# Antibody Fv variants against a HicA family toxin

The target was a type II toxin-antitoxin system HicA family toxin from Gammaproteobacteria.

Target sequence: MNSKQYKVLKKLFENPVSATLRWTDIKQLTLAVGGIIKQGGGSRIRIVLRDRALNIHTPHPRKELKPYQIRAVRRLFKEGGIIP

Starting VH and VL, each numbered sequentially: VH: EVQLLESGGGLVQPGGSLRLSCAASGFILNNKIISWVRQAPGKGLEWVSSIDLLIDRTYYADSVKGRFTISRDNSKNTLYLQMNSLRAEDTAVYYCARLGSGQERGKLLEPVWGQGTTVTVSS VL: QAVLTQPASLSASPGASASLTCTLRSGINAGDYFIYWYQQKPGSPPQYLLRYLDDSIKQQGSGVPSRFSGSKDASANAGILLISGLQSEDEADYYCMIYHNNRYVFGGGTKLTVL

Computed backbone of the complex, before any changes:
Amino acid sequence: MNSKQYKVLKKLFENPVSATLRWTDIKQLTLAVGGIIKQGGGSRIRIVLRDRALNIHTPHPRKELKPYQIRAVRRLFKEGGIIP
Amino acid sequence: EVQLLESGGGLVQPGGSLRLSCAASGFILNNKIISWVRQAPGKGLEWVSSIDLLIDRTYYADSVKGRFTISRDNSKNTLYLQMNSLRAEDTAVYYCARLGSGQERGKLLEPVWGQGTTVTVSS
Amino acid sequence: QAVLTQPASLSASPGASASLTCTLRSGINAGDYFIYWYQQKPGSPPQYLLRYLDDSIKQQGSGVPSRFSGSKDASANAGILLISGLQSEDEADYYCMIYHNNRYVFGGGTKLTVL
């Protein structure tokens, strides 16, 4: 995990929920920590990390994740032990 | 070739100490979780300890917490399990293993187990 | 209450199928976890067989025959290891494992006897 990715991890755990986290940032962070990303039809994405799975939709038309998506991704990372 | 090789097992008295080593070869330790798993004679597999080399965190089973310490030596690509205050119930074969999932080049990494090293705690 | 529960023993005939179960504790949903399966013969370390999250994300271990397969039974909250076309060399102990709360957790193991 490089310093850019670590900043994304810190933003993932910020309170109040960050307004500037983009899916591409989360994708790169997820891949860097050994996660798997499977793309489904349309905007459907499945994230697998530390033997746990999360289904989400990529945000549209905005590139930033919605608060409920950030909380879901945060929970996935926290349950896998990947915290700032 | 990916390998984990344990050493340092032996006979020790109750209350004694022993340090096990796990030498890794053929893969990069970075971002991996490496674990110690033990098996008492005639019994099942029991997770003992892990080191998460992505976030530099260590974890322990309740049965060994406070007595065992997992650590690493970056210069030697080697992990250790320091076992203190040993008890008869710590008698087991101790395996070093890479159990955590991850991916390289689009493939899931397979678990890797060492051959084991035997610890006997007896008077 | 154990996190993973496996039956202690199972017997089946050569050529038949064996279905080995790994039941997760209430409150832990089997559908959310990779369930790993290992085979162990006396005097040897465990050997990785496969892992199964679902049909889209799974892995057969290198050199493991296709007659070994993984699945899940959602109504039973369980992972399943299916061994078809049983052979005498399949007689072994079988363990399931998950990664849960920063810990690896093993089931108690099932001794499979092929008679």
């Amino acid at each position: 995990m490089n310093s850019k990715q670590y900043k994304v991890l810190k933003k993932l755990f910020e309170n109040p929920v960050s307004a500037t986290l983009r899916w591409t940032d989360i994708k790169q962070l997820t891949l860097a920590v050994g996660g798997i990303i499977k793309q489904g039809g349309g905007s459907r994405i499945r994230i697998v990390l530390r033997d746990r799975a999360l289904n989400i939709h990529t945000p549209h038309p905005r590139k930033e994740l919605k608060p409920y998506q950030i909380r879901a991704v945060r929970r996935l990372f926290k349950e896998g032990g990947i915290i700032p | 070739e990916v390998q984990l090789l344990e050493s340092g097992g032996g006979l020790v008295q109750p209350g004694g100490s022993l340090r096990l080593s796990c030498a890794a070869s053929g893969f990069i330790l970075n971002n991996k979780i490496i674990s110690w798993v033990r098996q008492a004679p005639g019994k099942g597999l029991e997770w003992v300890s892990s080191i998460d080399l992505l976030i530099d965190r260590t974890y322990y089973a309740d049965s060994v917490k406070g007595r065992f310490t997992i650590s690493r030596d970056n210069s030697k690509n080697t992990l250790y399990l320091q076992m203190n205050s040993l008890r008869a119930e710590d008698t087991a074969v101790y395996y070093c293993a890479r159990l955590g999932s991850g991916q390289e080049r689009g493939k899931l990494l397979e678990p890797v187990w060492g051959q084991g090293t035997t610890v006997t705690v007896s008077s | 209450q154990a996190v993973l529960t496996q039956p202690a023993s199972l017997s089946a005939s050569p050529g038949a199928s064996a279905s080995l179960t790994c039941t997760l504790r209430s409150g832990i949903n089997a559908g959310d976890y990779f369930i790993y399966w290992y085979q162990q013969k006396p005097g040897s370390p465990p050997q990785y067989l496969l892992r199964y999250l679902d049909d889209s994300i799974k892995q057969q271990g290198s050199g493991v025959p296709s007659r070994f397969s993984g699945s899940k039974d959602a109504s039973a909250n369980a992972g399943i290891l299916l061994i078809s076309g049983l052979q005498s060399e399949d007689e072994a102990d079988y363990y399931c494992m998950i990664y849960h709360n920063n810990r690896y957790v093993f089931g108690g193991g099932t001794k499979l006897t092929v008679l």

All structures and outcomes below were computed, and none was verified by measurement.

## CDR-H2 and CDR-L3

Round 1 tested VH p.Tyr59Phe, at a CDR-H2 tyrosine with no lasting target contact. With this swap, the binder was predicted to hold the target about as firmly as the start, which remained the working design. Phenylalanine also stayed clear of the target, suggesting that the hydroxyl had little to do. Elsewhere, a hydrogen bond joined the backbones of VL Asp32 and target Ala53.

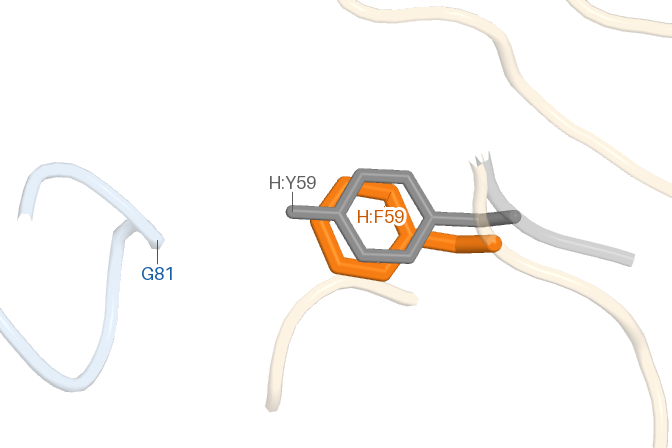
VH p.Tyr59Phe near target Gly81, with the old side chain gray, the new one orange and the target blue. Throughout, dashed lines are the polar contacts of just the one model drawn; some don't hold up in repeat predictions, and the text doesn't count them.

Round 2 made VL p.Tyr99Leu in CDR-L3, where tyrosine lay against target Arg50 and Asp51. Carrying it, the modelled complex appeared about as stable as the working design, and the swap was not kept. Leucine touched only target Asp51. VL Ser56 gained a hydrogen bond to target Arg46, while VH Gln103 lost one to the backbone of target Gly35, perhaps an even trade.

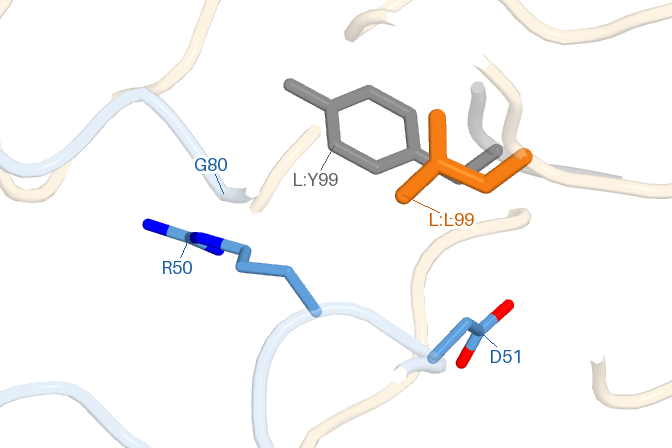
VL p.Tyr99Leu with target Arg50, Asp51 and Gly80.

Round 3 replaced the same tyrosine through VL p.Tyr99Val. Predicted affinity was essentially flat, so tyrosine stayed. Valine also met only target Asp51, and the VL Ser56 bond appeared again. Both aliphatic variants suggested that the ring was dispensable.

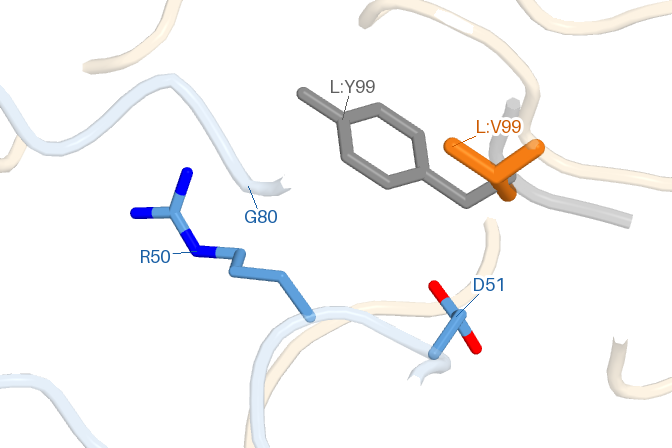
VL p.Tyr99Val with target Arg50, Asp51 and Gly80.

## CDR-H3, CDR-L1 and CDR-H1

Round 4 introduced VH p.Gln103Tyr in CDR-H3. The glutamine had hydrogen-bonded to the backbone of target Gly35 and rested on target Ile36. Once the swap was made, the binder was expected to grip about as tightly as the working design, which stood. Tyrosine kept the packing without the bond, and VL Asp32 again paired with target Ala53. The glutamine's bond seemed replaceable.

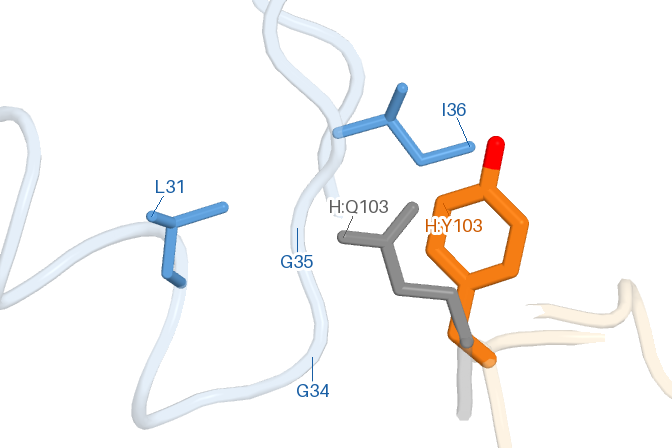
VH p.Gln103Tyr with target Leu31, Gly34, Gly35 and Ile36.

Round 5 tried VL p.Tyr33Asp in CDR-L1, where tyrosine both leaned on and hydrogen-bonded to target Arg52. With aspartate, the modelled binder held on about as firmly, and the swap was set aside. A salt bridge to that arginine, accompanied by the VL Ser56 bond to target Arg46, probably just made up for the lost contacts.

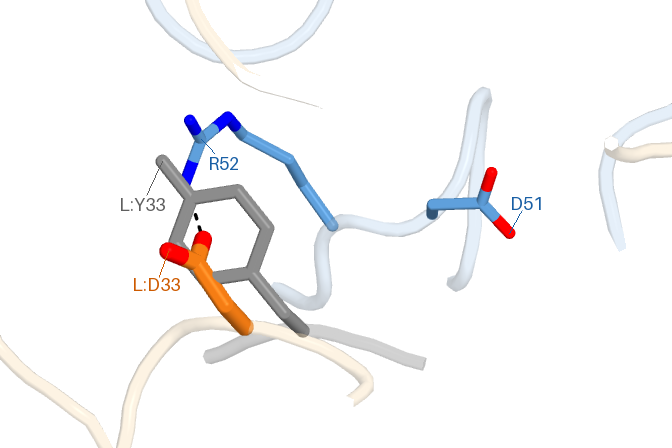
VL p.Tyr33Asp with target Asp51 and Arg52.

Round 6 applied VH p.Asn31Tyr to a CDR-H1 residue without a consistent target partner. The computed complex looked about as stable as the working design, so asparagine remained. Although the VL Ser56 bond recurred, the new ring only grazed target Met1, likely burying too little surface to matter.

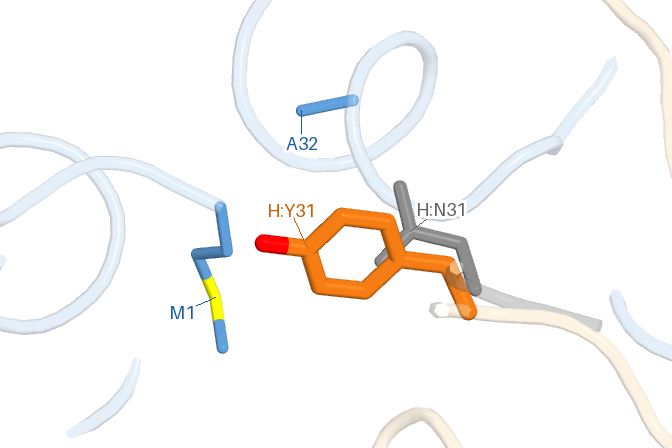
VH p.Asn31Tyr with target Met1 and Ala32.

## The target's C-terminal loop and strands

Round 7 tested VH p.Ile55Val in CDR-H2, where isoleucine just brushed target Gly81. Predicted affinity rose sharply, and this variant became the working design. Valine settled against target Ile82. New hydrogen bonds linked VH Arg57 to the backbone of target Pro84, the VH Ser101 backbone to target Asp51, and the VL Gly31 backbone to target Arg46, while VL Tyr33 lost its bond to target Arg52. Removing one carbon may have let both chains seat better.

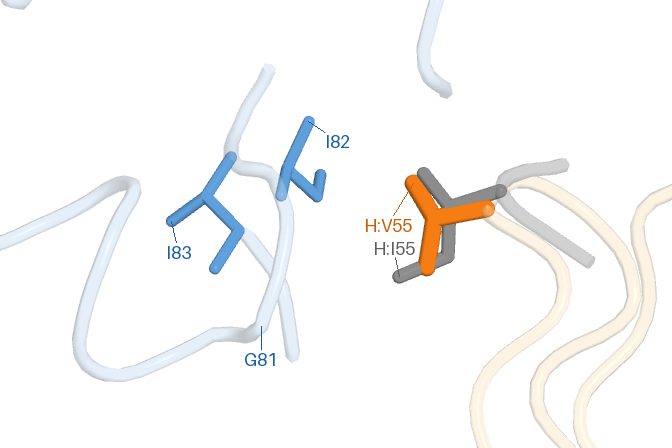
VH p.Ile55Val with target Gly81, Ile82 and Ile83.

Round 8 made VL p.Ile57Leu in CDR-L2, where isoleucine now rested on target Lys38. Afterwards the expected grip was about as tight as before, and isoleucine was retained. Leucine reached target Ile36 and Val48 as well as Lys38, but this wider contact did not translate into a predicted gain.

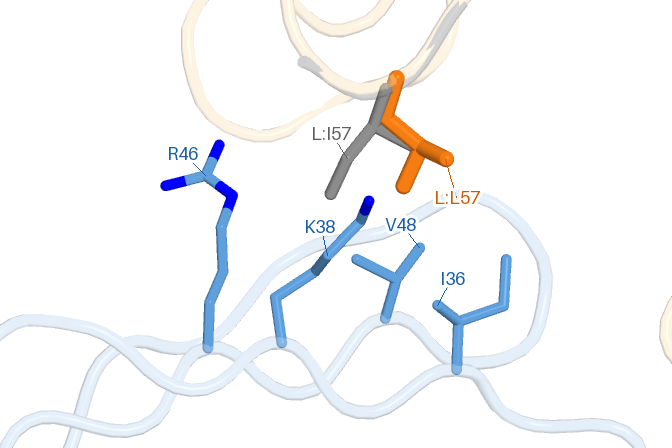
VL p.Ile57Leu with target Ile36, Lys38, Arg46 and Val48.

Round 9 introduced VH p.Leu54Ile at a CDR-H2 leucine spanning target Val33 and Ile82. With it, the binder was predicted to hold the target less firmly, and the swap was dropped. Isoleucine reached only target Val33. Branching nearer the backbone probably kept this equally hydrophobic side chain from bridging both partners.

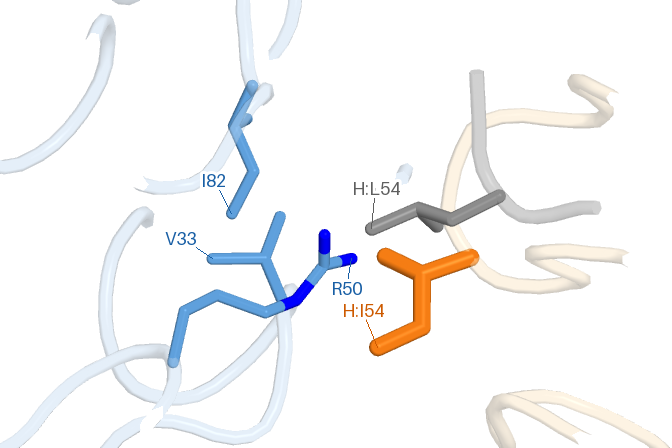
VH p.Leu54Ile with target Val33, Arg50 and Ile82.

Round 10 tried VL p.Tyr36Trp in CDR-L1, where tyrosine packed against target Asp51 and hydrogen-bonded to it. Carrying tryptophan, the modelled complex appeared far less stable than the working design, so tyrosine stayed. The packing survived, but the bond did not. Also lost were the backbone bonds from VL Gly31 and Asp32 to target Arg46 and Ala53, and the contact of VL Leu53 with target Val48. New contacts from VL Ser56 to target Lys38 and VL Ile57 to target Val48 did not compensate. The bulkier ring, lacking a hydroxyl for the carboxylate, likely displaced its neighbours.

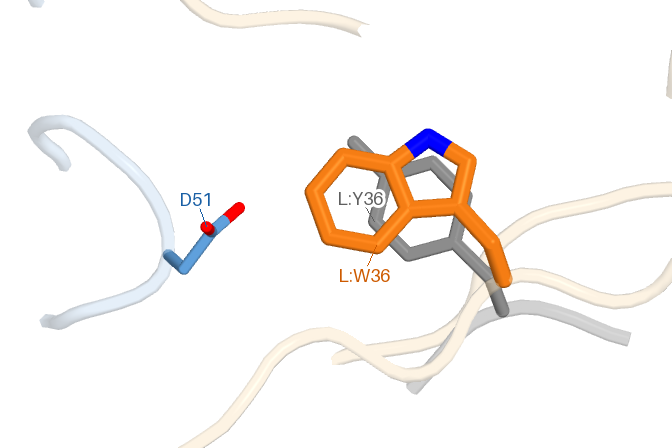
VL p.Tyr36Trp with target Asp51.

Round 11 applied VL p.Leu53Ala to a CDR-L2 leucine covering target Val48 and Ala53. Predicted affinity fell steeply, and the swap was discarded. Alanine made no lasting contact. The backbone bonds of VH Ser101 and VL Gly31 disappeared, as did the contact of VL Tyr99 with target Arg50, although VL Ser56 and Ile57 found new partners. Uncovering the hydrophobic patch seemed to unsettle the wider interface.

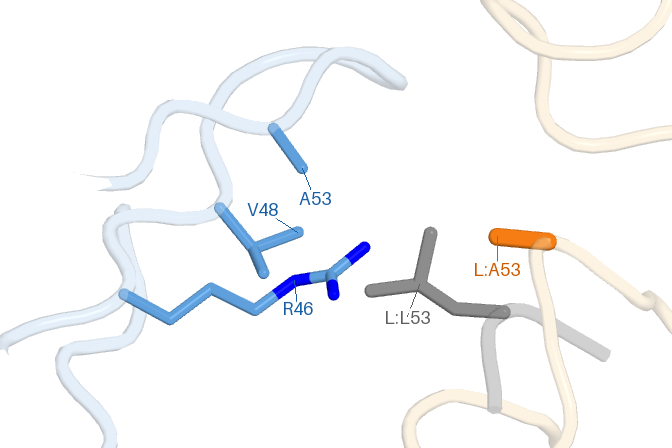
VL p.Leu53Ala with target Arg46, Val48 and Ala53.

## Around target Glu79, Arg46 and Ile83

Round 12 tested VL p.Asn102Thr in CDR-L3, where asparagine hydrogen-bonded to the backbone of target Gly81. Once it was made, the binder was expected to grip more tightly, and the swap joined the working design. Threonine formed a backbone-to-backbone bond with target Glu79, while the VH Ser101 backbone lost its bond to target Asp51. The branched side chain may have shaped the loop for this new pairing.

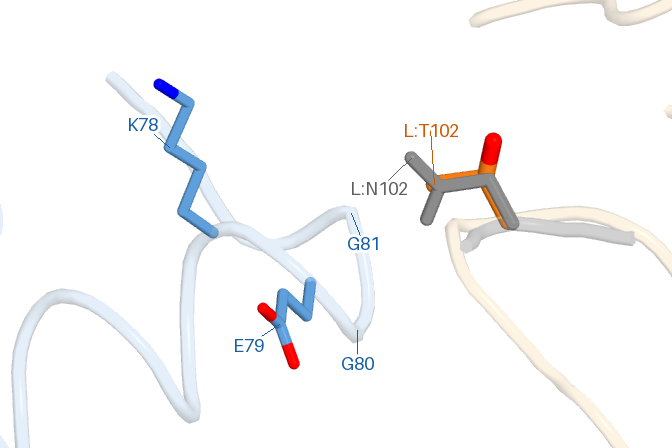
VL p.Asn102Thr with target Lys78, Glu79, Gly80 and Gly81.

Round 13 made VL p.Gly31Arg in CDR-L1, where the glycine backbone bonded to target Arg46. With arginine, the predicted hold was about as firm, and glycine was kept. The bond persisted, presumably because it needed no particular side chain.

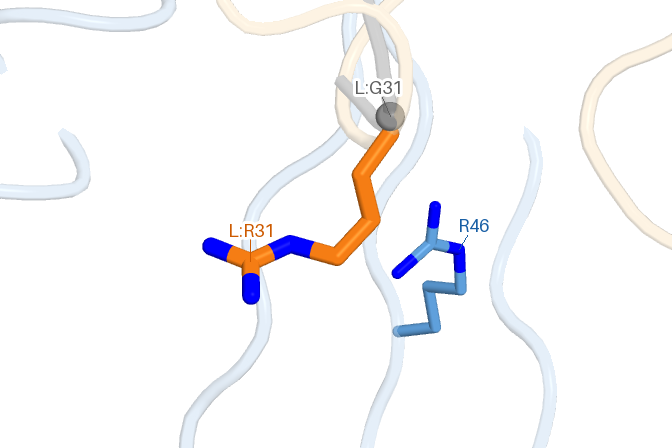
VL p.Gly31Arg with target Arg46.

Round 14 introduced VH p.Val55Glu, at a valine that by now only skimmed target Gly81, Ile82 and Ile83. Carrying glutamate, the computed complex appeared less stable than the working design, so valine remained. Glutamate left that loop and merely grazed target Met1, though VH Arg57 bonded to the backbone of target Ile83 and VH Ser101 regained its backbone bond. A longer, charged side chain probably suited this nonpolar spot poorly, consistent with valine also outdoing the larger isoleucine.

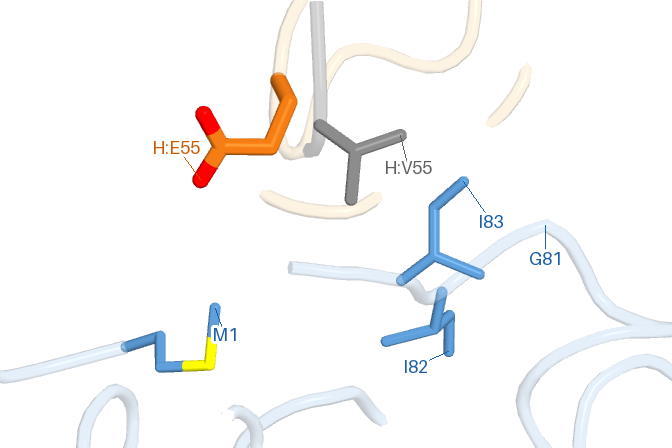
VH p.Val55Glu with target Met1, Gly81, Ile82 and Ile83.

Round 15 tried VH p.Arg57Ile in CDR-H2, where arginine lay along target Ile83. Predicted affinity stayed roughly level, and the swap was not adopted. Isoleucine made the same contact, suggesting that it did not depend on charge.

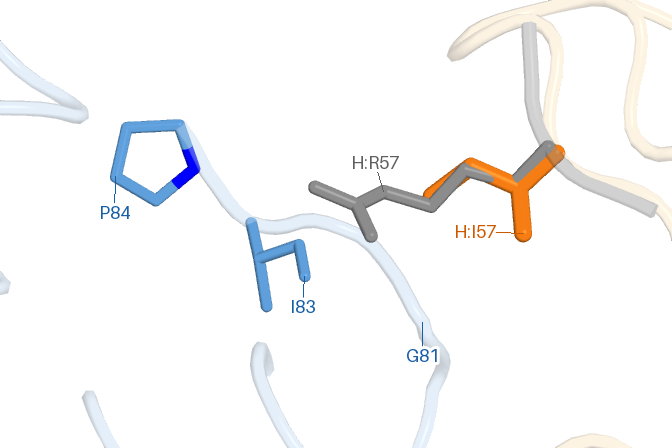
VH p.Arg57Ile with target Gly81, Ile83 and Pro84.

## The whole interface

The best design carried VH p.Ile55Val and VL p.Asn102Thr. It ranked far above the start, and its interface was predicted with confidence.

Final sequences: VH: EVQLLESGGGLVQPGGSLRLSCAASGFILNNKIISWVRQAPGKGLEWVSSIDLLVDRTYYADSVKGRFTISRDNSKNTLYLQMNSLRAEDTAVYYCARLGSGQERGKLLEPVWGQGTTVTVSS VL: QAVLTQPASLSASPGASASLTCTLRSGINAGDYFIYWYQQKPGSPPQYLLRYLDDSIKQQGSGVPSRFSGSKDASANAGILLISGLQSEDEADYYCMIYHNTRYVFGGGTKLTVL

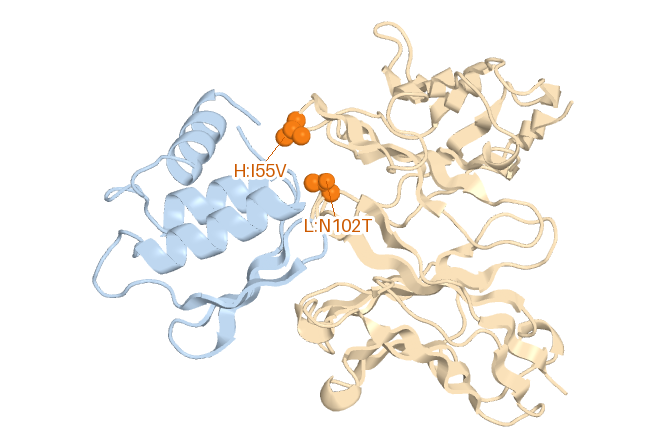
The final complex, with the target pale blue, the binder pale orange, and the side chains from VH p.Ile55Val and VL p.Asn102Thr as orange spheres.

The predictions favored closely fitted nonpolar side chains: leucine at VL 53 over target Val48 and Ala53, leucine at VH 54 across target Val33 and Ile82, and a compact valine at VH 55. They also favored tyrosine at VL 36, bonding to target Asp51, and threonine at VL 102, with its backbone meeting target Glu79. Salt bridges from VH Asp52 to target Arg50 and VL Asp54 to target Arg46 appeared in both the starting and final models, but were never varied.

VH 31, 57, 59 and 103 and VL 31, 33, 57 and 99 tolerated the swaps tried without predicted benefit. The models argued against shrinking VL Leu53, moving the branch of VH Leu54, putting a larger or acidic residue at VH 55, or trading VL Tyr36 for a bulkier ring without its hydroxyl.